Target, protein GrpE from an Acidimicrobiia bacterium: MNEEPLADLADEDQAVEEVAGEQAADEQLQEAGDPQAAGDPQETGDPQEPAPSMDELVAQRDGYLNDLQRVTAEFANYRRKAAERQQETVAMAAADIVEKVLPVLDACDAAVAQGAEDVIPIRDSLFGALEKEGLAKLDDPGATFDPTCHEAVAHEPGEGEAVIAEVLRAGYVWNSRVLRPAMVKVRG

Starting nanobody (VHH): QVQLQESGGGLVQAGGSLRLSCAASGYTSSNNKMGWYRQAPGKEREFVAAIITASLSNYADSVKGRFTISRDNAKNTVYLQMNSLKPEDTAVYYCAAKVRSSGRYAYWGQGTQVTVSS

The site spans a target helix carrying R123, D124, F127, E131 and K132, strand residues including K137, L138 and V173, and a loop running from D139 to C149. Numbering is sequential along each chain, with no antibody scheme. All structures and binding effects here come from computation rather than experiment. Each design is made from, and compared with, the best so far, called the baseline.

## Design 1: S101N

In the binder's CDR3, S101 hydrogen-bonds to target R123, D124 and, through its backbone, K137, and rests against F127. What does S101N do?

Prediction: This design is predicted to bind much more weakly, and no reliable pose emerges. Asparagine is also polar, but may be too large for the space serine occupies.

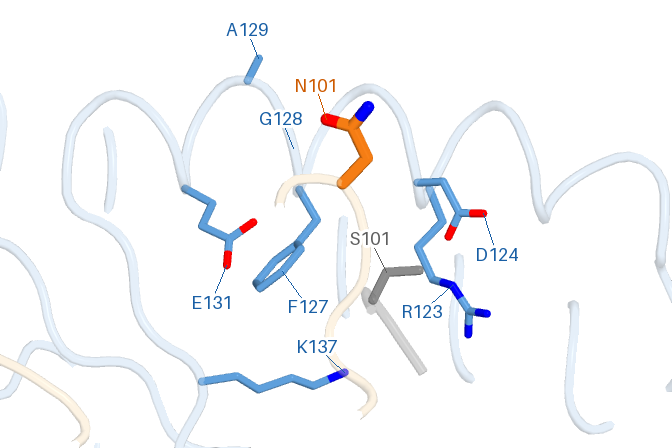
S101N overlaid on the earlier pose, with the old side chain gray, the new one orange, and target residues including R123, D124 and F127 blue. These views use one predicted model apiece and draw its polar contacts as dashes; the discussion ignores those that don't recur across predictions.

## Design 2: N32D, K98R, G103S

Binder N32 grazes target E131, K98 forms a salt bridge with it, and G103 brushes target K137 and D139. How do N32D, K98R and G103S fare together?

Prediction: Predicted binding is reduced, and the binder's placement is uncertain. Aspartate could repel E131, though that mutation is not tested alone.

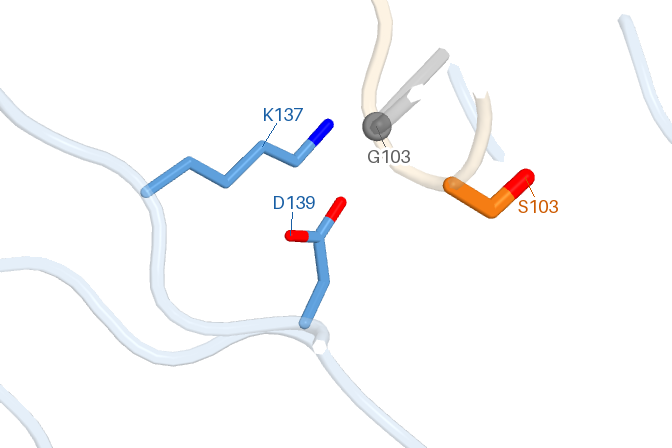
G103S beside target K137 and D139.

## Design 3: A50Y, T53Y, N58V

In CDR2, T53 lies against target V173, while A50 and N58 make only glancing contacts around target D140. What follows from A50Y, T53Y and N58V?

Prediction: The combination is predicted to be very harmful. There is no dependable pose to inspect, but two added aromatic rings may crowd this face.

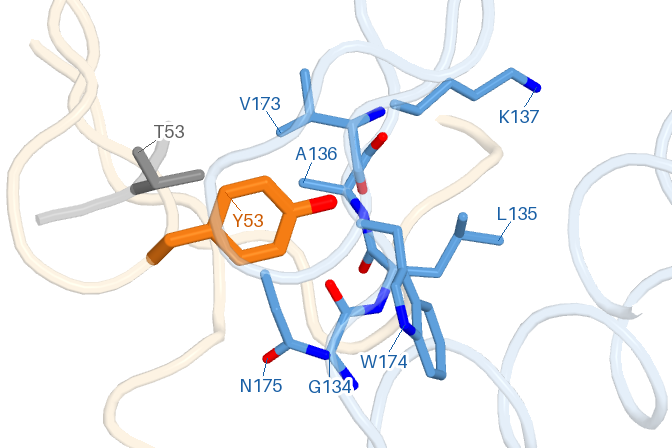
T53Y overlaid on the earlier pose, near target A136, V173 and W174.

## Design 4: K33G, K98Y, G103W

Binder K33 pairs with target D140 and hydrogen-bonds to the K137 backbone. Binder K98 pairs with E131, and G103 skims K137 and D139. What happens with K33G, K98Y and G103W?

Prediction: Predicted binding is greatly reduced, with no clear pose. Removing two salt bridges and replacing glycine with a bulky side chain could both contribute.

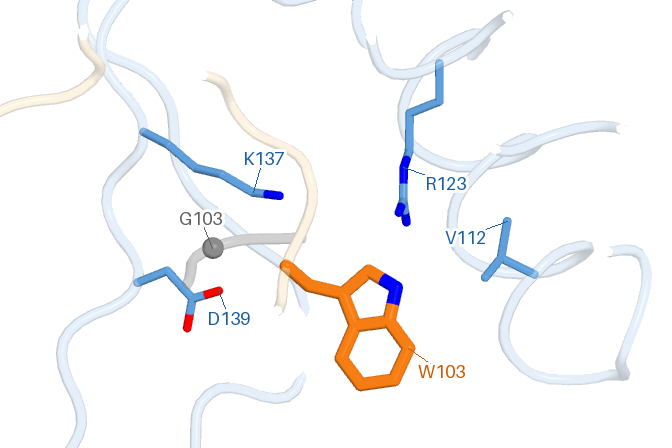
G103W overlaid on the earlier pose, near target R123, K137 and D139.

## Design 5: N32R, K98R

Binder N32 only just reaches target E131, the salt-bridge partner of K98. What if N32R and K98R put arginine at both positions?

Prediction: The design is predicted to bind much more tightly and becomes the baseline. R32 lies along target E131 and K132 and takes over the salt bridge to E131, while R98 has no stable contact. Arginine's reach and charge at 32 plausibly suit this helix, although the two mutations are not separated.

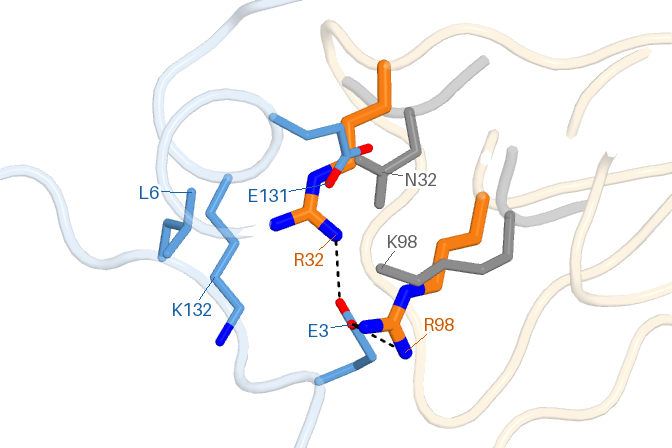
N32R and K98R with target residues including E131 and K132.

## Design 6: G26S, L56V, Y59S

Binder G26, in CDR1, has no lasting target contact. In CDR2, L56 touches target C149, and the Y59 backbone hydrogen-bonds with target T144. How does binding respond to G26S, L56V and Y59S?

Prediction: This set is predicted to be very harmful, leaving no trustworthy pose. Valine may fall short of C149, or the other mutations may alter loop shape.

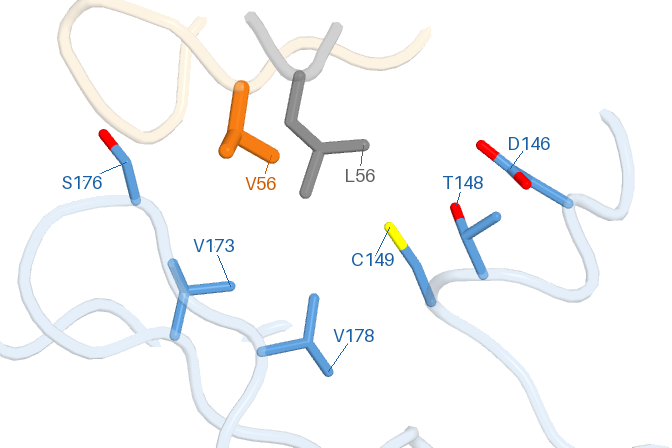
L56V near target T148, C149 and V173.

## Design 7: G26V, R32S, Y59F

Binder R32 engages target E131 and K132, Y59 holds T144 through its backbone, and G26 has no steady partner. What is the effect of G26V, R32S and Y59F?

Prediction: The nanobody is predicted to bind far more weakly and cannot be placed with confidence. Losing arginine's hold on the helix is a plausible cause, but replacing the flexible G26 may also matter.

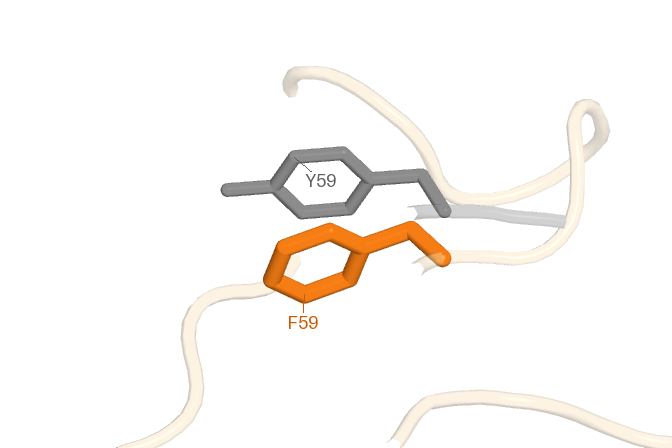
Y59F, with no target residue close enough to be drawn.

## Design 8: N58L

In the baseline, CDR2 residue N58 sits against target A143. What does N58L, a nonpolar replacement of similar size, bring?

Prediction: Predicted binding is greatly improved, making this the baseline. L58 contacts target D140, A143 and H150, while binder F47 loses its contact with D140. The single mutation earns the credit, probably because leucine fits the alanine methyl group and histidine ring without burying a polar amide.

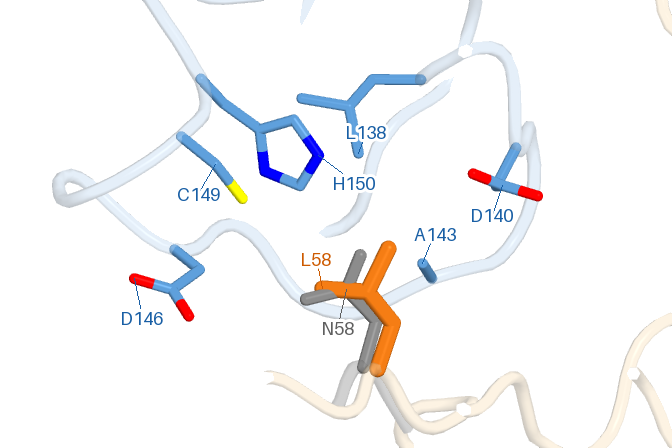
N58L among target residues including D140, A143 and H150.

## Design 9: Y59T, V99A, S102R

Binder Y59 bonds to target T144 through its backbone. In CDR3, V99 lightly touches target F127, E131 and K137, and S102 grazes R123, K137 and D139. Where do Y59T, V99A and S102R lead?

Prediction: The design is predicted to bind more tightly, and all three mutations join the baseline. T59 keeps the T144 bonds, A99 settles against K137, and the R102 backbone hydrogen-bonds to D139. Binder Y27 gains a hydrogen bond to E131 as R32 loses its salt bridge, F47 replaces L58 against D140, and K64 stops touching T144. CDR3 may sit better, but no single mutation can be credited.

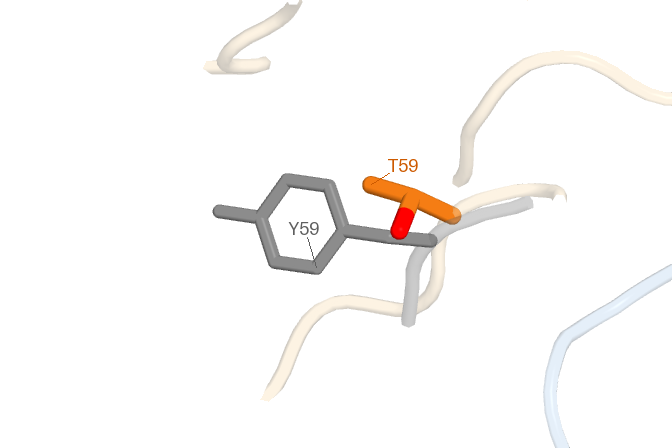
Y59T, with no target residue near enough to be shown.

## Design 10: A99F, R100K, Y105M

Binder A99 touches target K137, and Y105 hydrogen-bonds to D140. Binder R100 pairs with D124, lies near the like-charged R123, and bonds to K137 through its backbone. What do A99F, R100K and Y105M change?

Prediction: Predicted binding is reduced. F99 reaches F127 as well as K137, but neither K100 nor M105 holds a steady contact. The added packing apparently fails to repay the lost polar bonds, and lysine does not reproduce arginine's contacts despite sharing its charge.

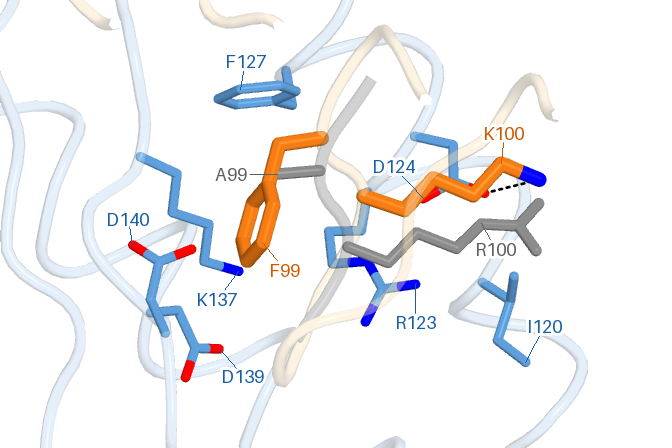
R100K and A99F near target R123, D124, F127 and K137.

## Design 11: Y27K

CDR1 residue Y27 leans on target E131 and hydrogen-bonds to it. How does Y27K fare beside that acidic residue?

Prediction: The mutation is predicted to be very harmful. K27 finds no stable partner, and binder R32 and A99 lose their contacts with K132 and K137, respectively. Tyrosine's rigid ring probably supplies a fit that flexible lysine cannot, even with a complementary charge.

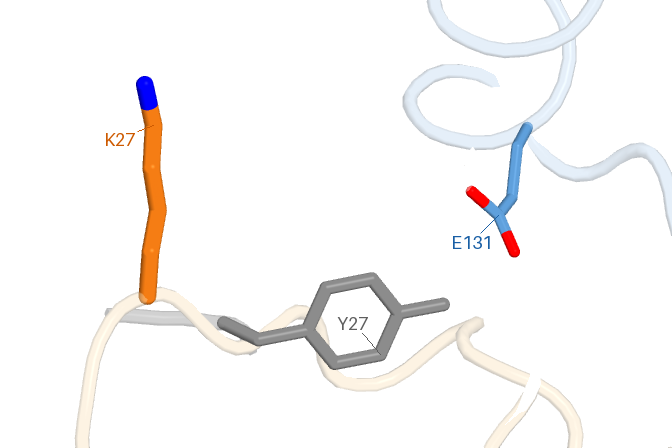
Y27K beside target E131.

## Design 12: R98A, Y105F

In this baseline, binder R98 rests on target F127 and forms a salt bridge with E131, while Y105 hydrogen-bonds to D140. What results from R98A and Y105F?

Prediction: This design is predicted to bind more weakly. The pose shifts, A98 has no steady contact, and binder Y27 and R32 leave E131. F105 still touches D140 and bonds to it through the backbone. New contacts elsewhere seem not to make up for the loosened grip on the helix.

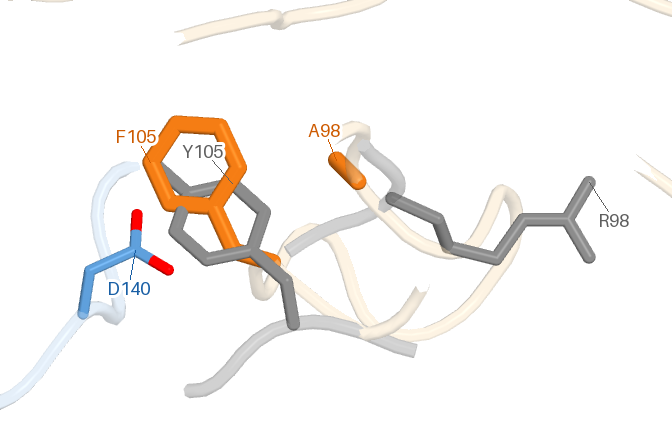
R98A and Y105F with target D140, the old binder overlaid on the new pose.

## Design 13: I52V

CDR2 residue I52 nestles against target L138 and V173. Does I52V, which removes one carbon, make a difference?

Prediction: Predicted binding is essentially unchanged, and the baseline keeps I52. Valine touches the same two residues, suggesting that a slightly smaller hydrophobic side chain suffices.

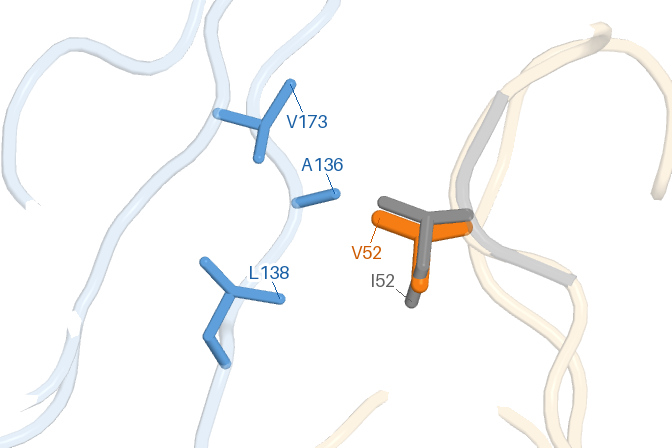
I52V near target A136, L138 and V173.

## Design 14: I52Q

With binder I52 still against target L138 and V173, what does I52Q do?

Prediction: Predicted binding is sharply reduced, and no convincing pose remains. Since valine is tolerated, the likely problem is glutamine's longer, polar side chain on a hydrophobic patch.

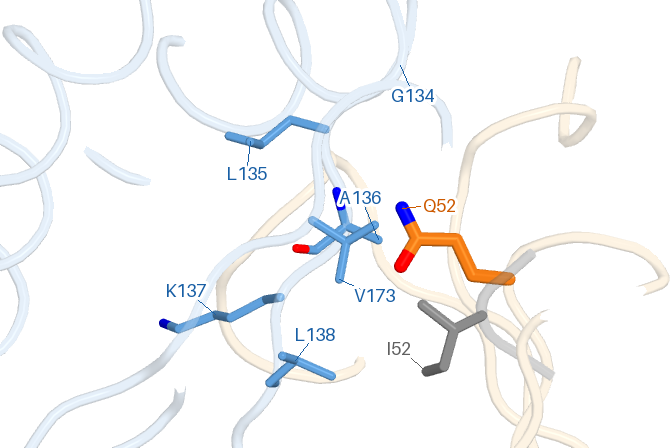
I52Q overlaid on the earlier pose, near target A136, L138 and V173.

## Design 15: R32N, R100S, R102A

Binder R32 lies along target E131 and K132, R100 bonds with D124 and K137, and the R102 backbone bonds to D139. What happens when R32N, R100S and R102A replace these arginines?

Prediction: The nanobody is predicted to bind far more weakly. The replacements only skim the target, and binder Y27 loses E131, although K33 gains a salt bridge to D139. Lost reach and positive charge probably both matter on this largely acidic site.

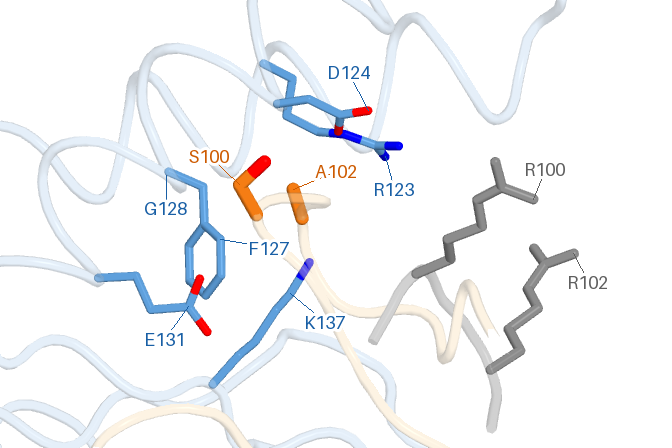
R100S and R102A near target R123, D124 and K137, the old binder overlaid on the new pose.

## What the predictions favor

Design 9 is the best overall and is predicted to bind far more tightly than the start, with a confidently modelled interface. It carries N32R, N58L, Y59T, K98R, V99A and S102R.

Final sequence: QVQLQESGGGLVQAGGSLRLSCAASGYTSSNRKMGWYRQAPGKEREFVAAIITASLSLTADSVKGRFTISRDNAKNTVYLQMNSLKPEDTAVYYCAARARSRGRYAYWGQGTQVTVSS

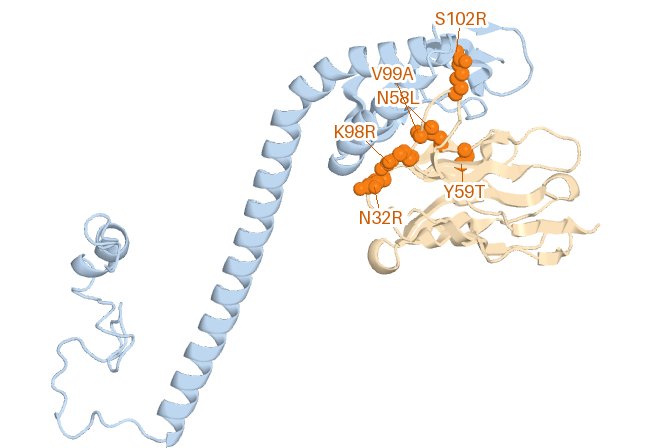
The final complex, with the target pale blue, the binder pale orange, and side chains that differ from the start as orange spheres.

Against the target helix, the predictions favor tyrosine at binder position 27 and long, positive arginines at 32, 98 and 100, around target E131 and D124. The evidence for those arginines comes from combined mutations. Nearby, position 101 favors small serine over asparagine.

Along the strands and loop, they favor hydrophobic side chains: isoleucine or valine at 52 against target L138 and V173, and leucine at 58 against A143 and H150. Binder F47 and L56 add packing, while K33 and Y105 give target D140 polar partners. Binder positions 59, 102 and 103 bond through their backbones, so their side-chain needs are less clear.

The predictions argue against glutamine at 52, lysine at 27 and, with less certainty about the individual positions, stripping away the arginines or adding bulky rings at 50, 53 and 103.